The target was a bacterial nucleotidyl transferase.

Target sequence: MKAMILAAGRGERLRPLTDRVPKPLIDVGGQPLIGHHLRALAAAGLRDVVINVAYRGEQIQRALGDGRRYGLRIVYSLEEPGALDTGGGIAHALPLLGPAPFMLISSDVFSDIDYGALAAARAGAEAHLVLVDNPVHHARGDFGLRGERVVDAAPRLTYAGVGVFAPHWFAGRSEPRFPLAAVLREAIDADAASGEHHRGRWIDVGRPSALAAARQGLSAA

Starting minibinder sequence: MKLTDEEFDKYAEIAYEYIKSKYGDKLADIDVDLWFELILAYGKGNFDKFYKVAKKLLDKRDN

Here is the predicted structure of the unmutated complex.
Amino acid sequence: MKAMILAAGRGERLRPLTDRVPKPLIDVGGQPLIGHHLRALAAAGLRDVVINVAYRGEQIQRALGDGRRYGLRIVYSLEEPGALDTGGGIAHALPLLGPAPFMLISSDVFSDIDYGALAAARAGAEAHLVLVDNPVHHARGDFGLRGERVVDAAPRLTYAGVGVFAPHWFAGRSEPRFPLAAVLREAIDADAASGEHHRGRWIDVGRPSALAAARQGLSAA
Amino acid sequence: MKLTDEEFDKYAEIAYEYIKSKYGDKLADIDVDLWFELILAYGKGNFDKFYKVAKKLLDKRDN
Repeated sequence: MKAMILAAGRGERLRPLTDRVPKPLIDVGGQPLIGHHLRALAAAGLRDVVINVAYRGEQIQRALGDGRRYGLRIVYSLEEPGALDTGGGIAHALPLLGPAPFMLISSDVFSDIDYGALAAARAGAEAHLVLVDNPVHHARGDFGLRGERVVDAAPRLTYAGVGVFAPHWFAGRSEPRFPLAAVLREAIDADAASGEHHRGRWIDVGRPSALAAARQGLSAA
Repeated sequence: MKLTDEEFDKYAEIAYEYIKSKYGDKLADIDVDLWFELILAYGKGNFDKFYKVAKKLLDKRDN
């Protein structure tokens, strides 16, 4: 199974830290934020990794290289800032991802999600979403979970930014720019979306307080 | 001292505005530990430390 890490974001809420360093490269506990995902993927045996880049993309490529220091093979999908949105960025990377289901990871996430277990259990998934308890800043949630079925109904959980997707959900789009949310809703409406509730550690590193919590480690979510 | 996430983020904005107003666009690579030290000093009301840490951030610049 190949993995894709979403690393094209601007990191506006972490200014001034992100004025000269892209968010994936901000230090979290002696490693760049994206480095935690790379180490977890290597440990899980998912060695083929696609990373999309836009804002300071050359800096990301220079820092991570070909992935050899992580025991990985990294290929970069180059984007213009603001050109594609998340769904469009995944569609643009499809030639690098190939025809099999792939793992999709937001670089903004700091979690203890077991990528090895996820890959082993969901190798044939159409659209499989990892969901978490709603954080304070997103109390409304995204999608409901009935058994393993993801539904557009209350009570809602939050999409963790981690999942396994068949490439065909992103293919054949009339517009190059589209959000991931549109794809998730299509899969849910087709009754093709499965999910799981991750109850471990999860932090969406979007604000200074979340970055501080991620760097402090073990005691707070 | 524990700040709430809302307090921490508010003080981060105040600290950023102070640094920007005092030093403009002369900020370069920002040490994350010093940045958090600045936020926490403001939250504790330790303004002597706040100004000392702010000066440390600037010592790493061309000017």

All structures and binding changes described here were predicted by computer, not measured.

In the first trial, introducing D9S+F36L into the binder sharply lowered its predicted affinity. The binder's Asp9, on helix 1, had rested against the target's Arg207 and hydrogen-bonded to both the backbone and side chain of Ser209. Its Phe36, on helix 3, had covered the target's Leu211, Ala212 and Arg215. Serine lacks the charge and leucine the broad ring, so either could have mattered, but the variant had no reliable pose to inspect. The starting design remained the parent sequence, the best so far and the base for further edits.

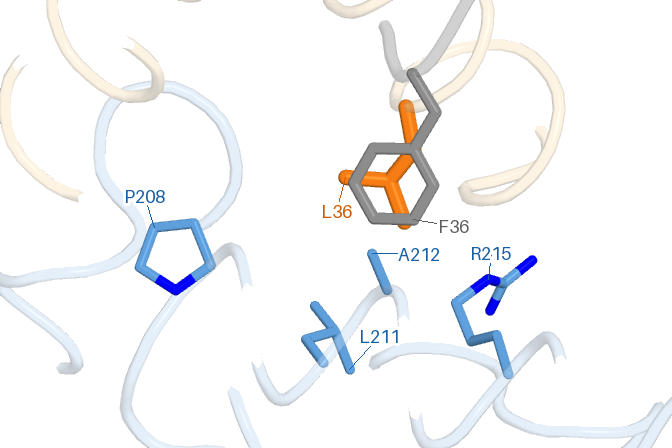
F36L is shown with the old side chain in gray, the new one in orange, and target residues Pro208, Leu211, Ala212 and Arg215 in blue. Here and below, any dashes link polar atoms that lie close in one sampled model; only those that persist from model to model count as bonds in the text.

Within the binder, D9E+Y16V+W35N greatly decreased modelled affinity. The binder's Tyr16 had hydrogen-bonded to target Arg15 and touched Pro16, while its Trp35 had lain on target Pro16 and Leu17. Removing both rings while lengthening Asp9 probably disturbed two patches at once, and no convincing complex emerged.

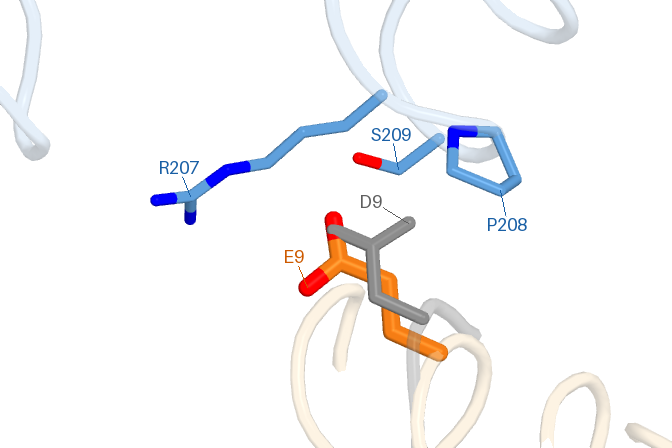
D9E is overlaid on the parent's pose beside target Arg207, Pro208 and Ser209.

The A28K+D29E+W35Y variant was predicted to enhance affinity and became the parent sequence. The binder's Tyr35 kept tryptophan's contacts with target Pro16 and Leu17, suggesting that a smaller aromatic ring sufficed. On binder helix 2, Asp29 had only grazed target Arg20, whereas the longer Glu29 reached target Val21. Binder position 28 brushed Arg20 both before and after. The added packing may have helped, though no edit was tested alone.

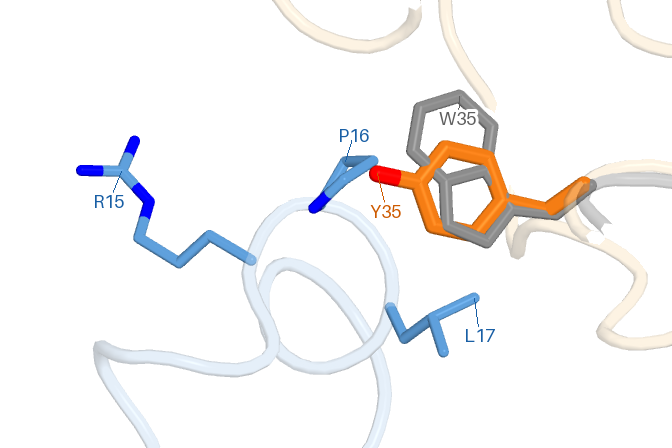
W35Y is shown with target Arg15, Pro16 and Leu17.

The model suggested that D5E+F8I+Y16L left affinity lower than before. The binder's Glu5 still met target Ser209, but its Ile8 reached only Pro208 and Ser209, where phenylalanine had also reached Ala212. Binder Leu16 stayed against target Arg15 and Pro16 but had no hydroxyl for the hydrogen bond. Elsewhere, binder Lys20 came close to the similarly charged Arg15. Reduced coverage and repulsion were both plausible costs, and the edits were dropped.

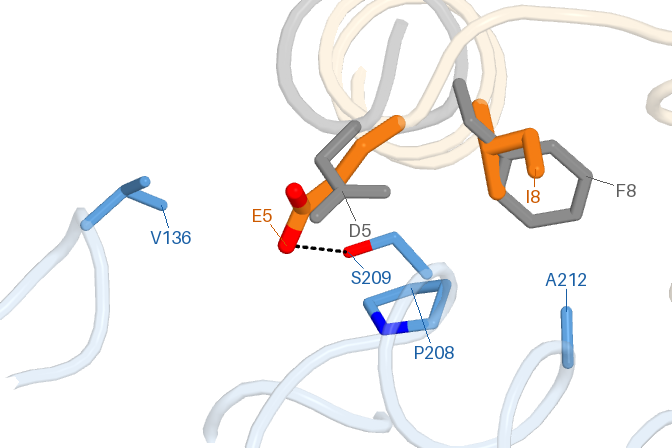
F8I and D5E are shown with target Val136, Pro208, Ser209 and Ala212.

Against the target, F8Y+D9L+A12E was predicted to perform far worse than the parent sequence. The binder could not be placed with confidence. Its Leu9 side chain could not accept the hydrogen bonds that aspartate had taken from target Ser209, and its Glu12 put bulk and charge where alanine had fitted against target Pro208. Either could have spoiled the fit, as could the added hydroxyl on binder residue 8.

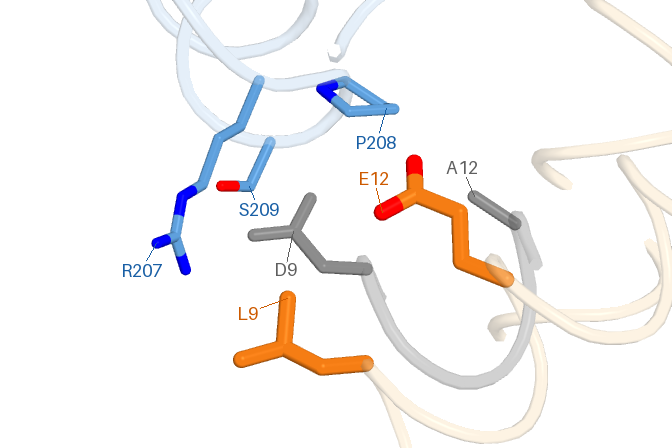
D9L and A12E are overlaid on the parent's pose near target Arg207, Pro208 and Ser209.

For D9L+L27E+V32A, the computed verdict was a large loss. Besides replacing Asp9, this trial changed the binder's Leu27, which had shared a backbone hydrogen bond with target Arg20, and trimmed its Val32, which had sat against target Leu17 and Arg215. Less nonpolar surface may have compounded the loss of the aspartate, but there was no trustworthy pose to confirm it.

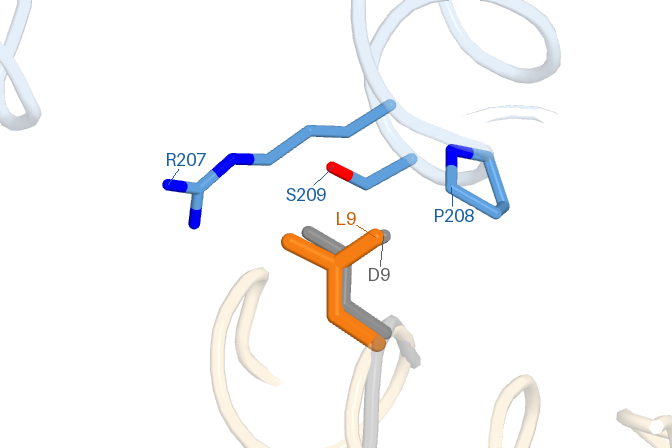
D9L is overlaid on the parent's pose beside target Arg207, Pro208 and Ser209.

Introducing F8L+D9T+Y16M lowered predicted affinity steeply and left the binder's placement uncertain. Threonine can form hydrogen bonds, but it is branched and neutral, and so perhaps a poor substitute for aspartate beside target Arg207. The binder also gave up the rings that had lain on target Pro208 and Pro16.

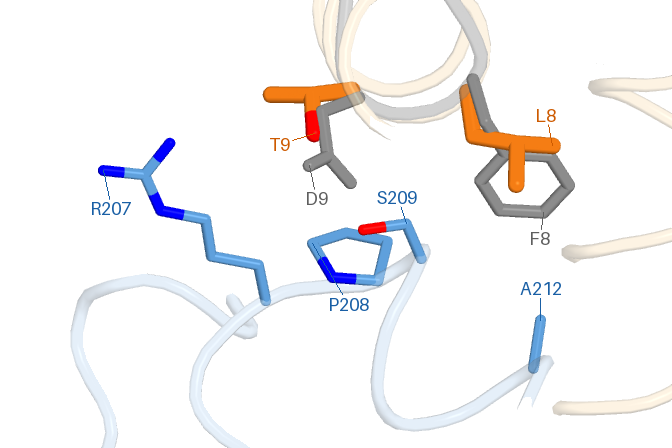
D9T and F8L are overlaid on the parent's pose with target Arg207, Pro208, Ser209 and Ala212.

The D5P+R61K change increased modelled affinity, and both edits were carried forward. The contacts did not explain why. Binder Pro5 only skimmed target Ser209, which aspartate had contacted more fully, and binder position 61 had no lasting contact in either form. Proline often suits the first turn of a helix, so it may have steadied the start of helix 1.

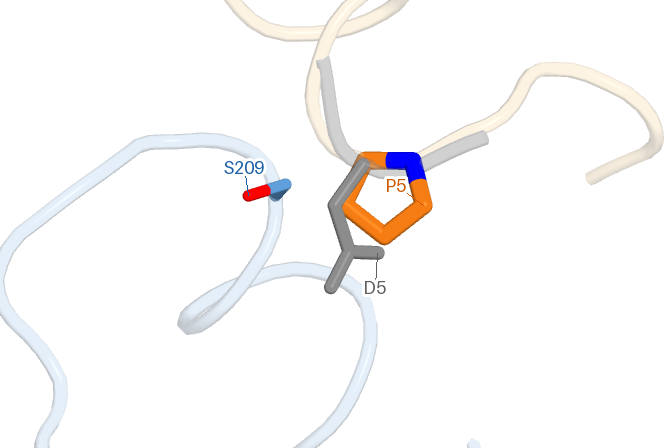
D5P is shown beside target Ser209.

The F8N+D9E+E29I variant was predicted to reduce affinity severely. No dependable pose was found. A small polar asparagine was unlikely to replace the binder's Phe8 across target Pro208, Ser209 and Ala212, while binder Glu9 kept the charge but held it one carbon farther out, possibly too far for the Ser209 hydrogen bonds. The effect of binder Ile29, where glutamate had met target Val21, could not be separated.

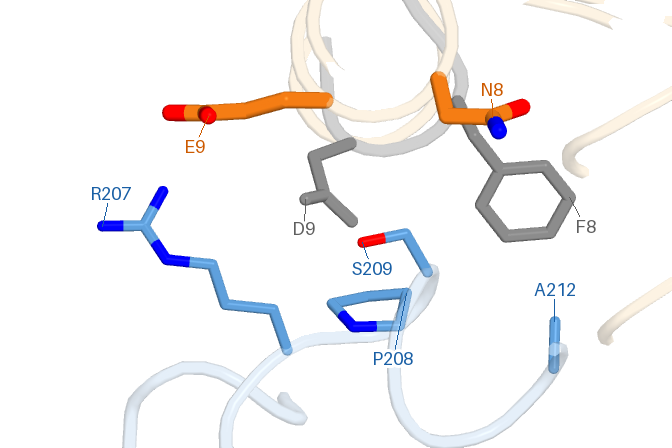
D9E and F8N are overlaid on the parent's pose with target Arg207, Pro208, Ser209 and Ala212.

The model suggested that M1K+Y16K+D31T+K60E left affinity higher than before, making this the new parent sequence. The binder's Tyr16 had by then lost its hydrogen bond to target Arg15, and Lys16 preserved the packing on Arg15 and Pro16, presumably through its long carbon chain. Binder Lys1 gave up methionine's faint contacts, Thr31 grazed target Leu17, and binder position 60 still had no steady partner. Elsewhere, binder Glu29 gained target Arg20 and binder Val32 gained target Leu211, while binder Phe36 lost target Arg215. The benefit may have come from this broader resettling.

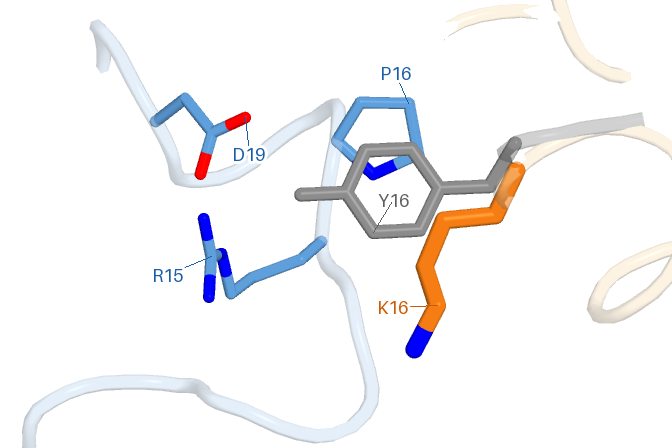
Y16K is shown with target Arg15, Pro16 and Asp19.

The K26L+L27A+L57F form performed worse than the parent sequence in the prediction. Binder Ala27 lost the backbone hydrogen bond with target Arg20 and only brushed Pro16. The binder's Glu29 traded target Val21 for a salt bridge to Arg20, its Lys28 met target Asp19, and its Ile30 left target Leu17. These mixed changes gave no clear cause. Binder positions 26 and 57 had no steady target contact, though their new hydrophobic side chains might have affected the fold.

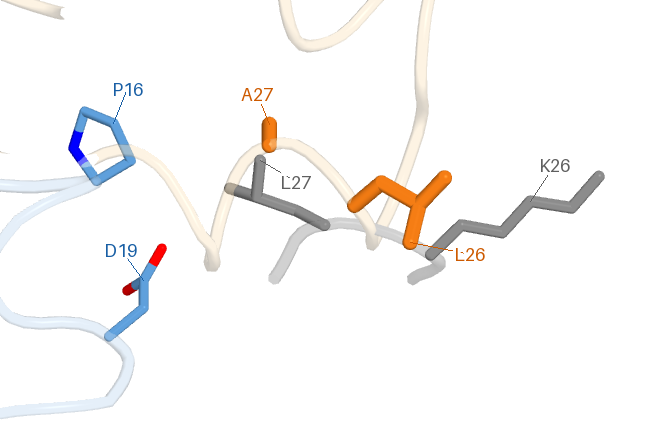
L27A and K26L are shown with target Pro16 and Asp19.

For F8Y+F36Y, the computed verdict was a loss. Each edit added just a hydroxyl. Binder Tyr36 made new hydrogen bonds to the target backbone at Pro208 and Ala212, and binder Lys16 gained a salt bridge to target Glu12. However, the binder's Tyr8 lost target Ala212, and its Lys16, Ile30 and Val32 lost target Pro16, Leu17 and Leu211, respectively. The new polar bonds apparently did not repay the disturbed packing.

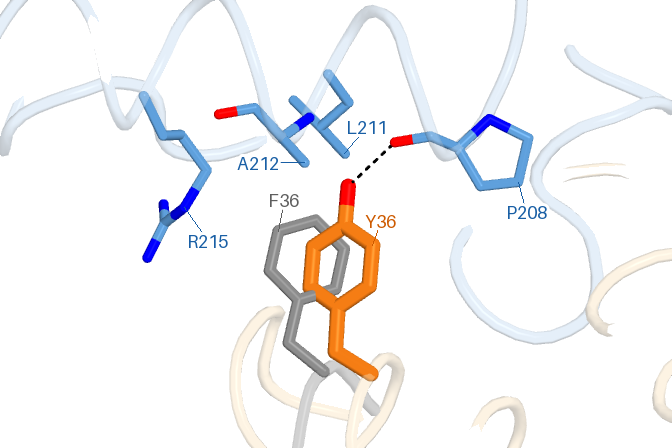
F36Y is shown with target Pro208, Leu211, Ala212 and Arg215.

Introducing E6R+D9S+K28I+F36I cut predicted affinity heavily, leaving no credible pose. Binder positions 6 and 28 had made little or no contact, so the likelier causes were the loss of aspartate beside target Arg207 and Ser209 and of the ring on target Leu211 and Ala212. Helix 1 also became more positive, which may have been unwelcome near that arginine.

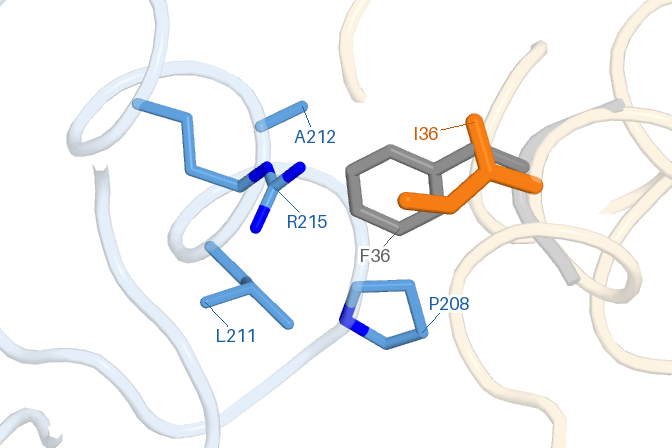
F36I is overlaid on the parent's pose with target Pro208, Leu211, Ala212 and Arg215.

Within the binder, K20E+L27A+K52E increased modelled affinity, and all three edits entered the parent sequence. Binder Lys20 had made no steady contact, but Glu20 formed a salt bridge with target Arg15. Some like charges also ended up close, with Glu20 near target Asp19 and binder Lys16 near Arg15. Binder Ala27 again lost the backbone hydrogen bond, Lys28 settled against target Asp19 and Arg20, and binder Glu52 had no stable contact. Since L27A had also appeared in a losing trial, the new salt bridge was the most plausible source of the gain, though it was not isolated.

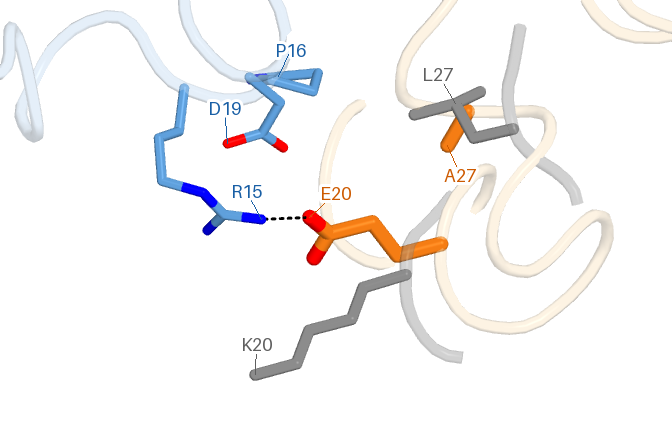
K20E and L27A are shown with target Arg15, Pro16 and Asp19.

The S21E+L40E+N63Q variant was predicted to reduce affinity greatly and was discarded. Binder Leu40 had made no steady target contact, and Glu40 formed a salt bridge with target Arg215, but the pose shifted. The binder's Asp33 paired with target Arg20, and its Phe8 lost target Ala212. Neither Glu21 nor Gln63 of the binder held on to the target. The leucine may have supported the binder's own fold, or the new charge pair may have drawn it out of position.

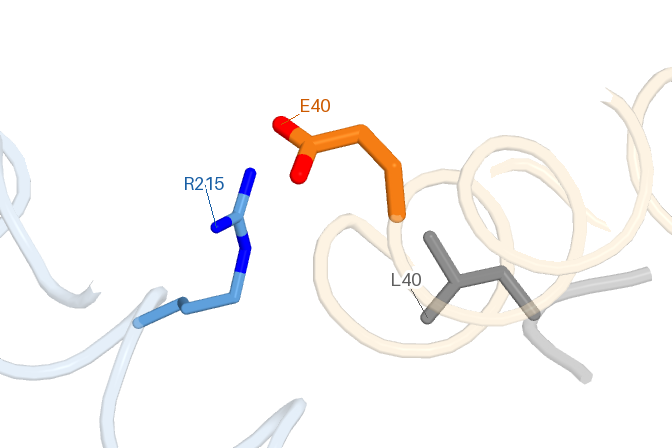
L40E is shown beside target Arg215, with the old binder overlaid on the new pose.

The best design came from the K20E+L27A+K52E trial and was predicted to bind far better than the start. Altogether it carried M1K+D5P+Y16K+K20E+L27A+A28K+D29E+D31T+W35Y+K52E+K60E+R61K.

Final sequence: KKLTPEEFDKYAEIAKEYIESKYGDKAKEITVDLYFELILAYGKGNFDKFYEVAKKLLDEKDN

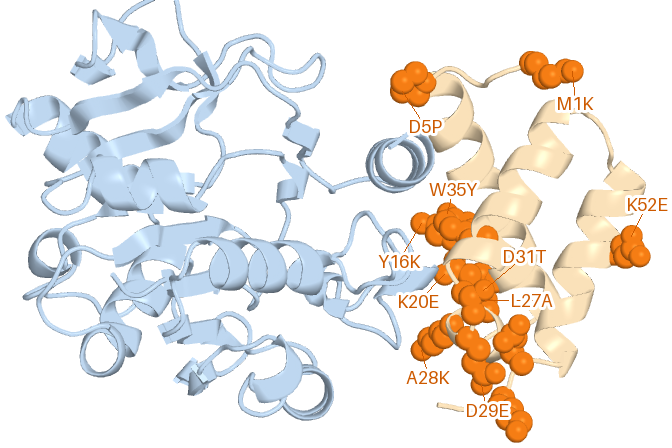
The final complex is shown with the target in pale blue, the binder in pale orange, and side chains that differ from the start as orange spheres.

The predictions favored a binder that covered two target patches. On the patch from Arg207 to Arg215, they favored aspartate at binder position 9, which in the final design formed a salt bridge with target Arg207 and hydrogen bonds with Ser209. Every variant with serine, threonine, glutamate or leucine there lost a reliable pose, although each carried other edits too. Around it, the best binder kept phenylalanines at 8 and 36, a small Ala12, a nonpolar Val32, and Asp33 paired with target Arg215.

On the target patch from Arg15 to Arg20, the predictions allowed more variety. They favored an aromatic ring at binder position 35 over target Pro16 and Leu17, with binder Ile30 alongside, tyrosine or lysine at 16 to lie against target Arg15 and Pro16, and an acid at 20 facing that arginine. The binder's long Lys28 and Glu29 side chains added packing around target Arg20.

The predictions disfavored variants that replaced the binder's Asp9, shrank its Phe8 or Phe36 or added hydroxyls to them, or put an acid at 12 or 40. An extra hydrogen bond or salt bridge did not ensure a predicted gain, particularly when Phe8 slipped off the target's Ala212.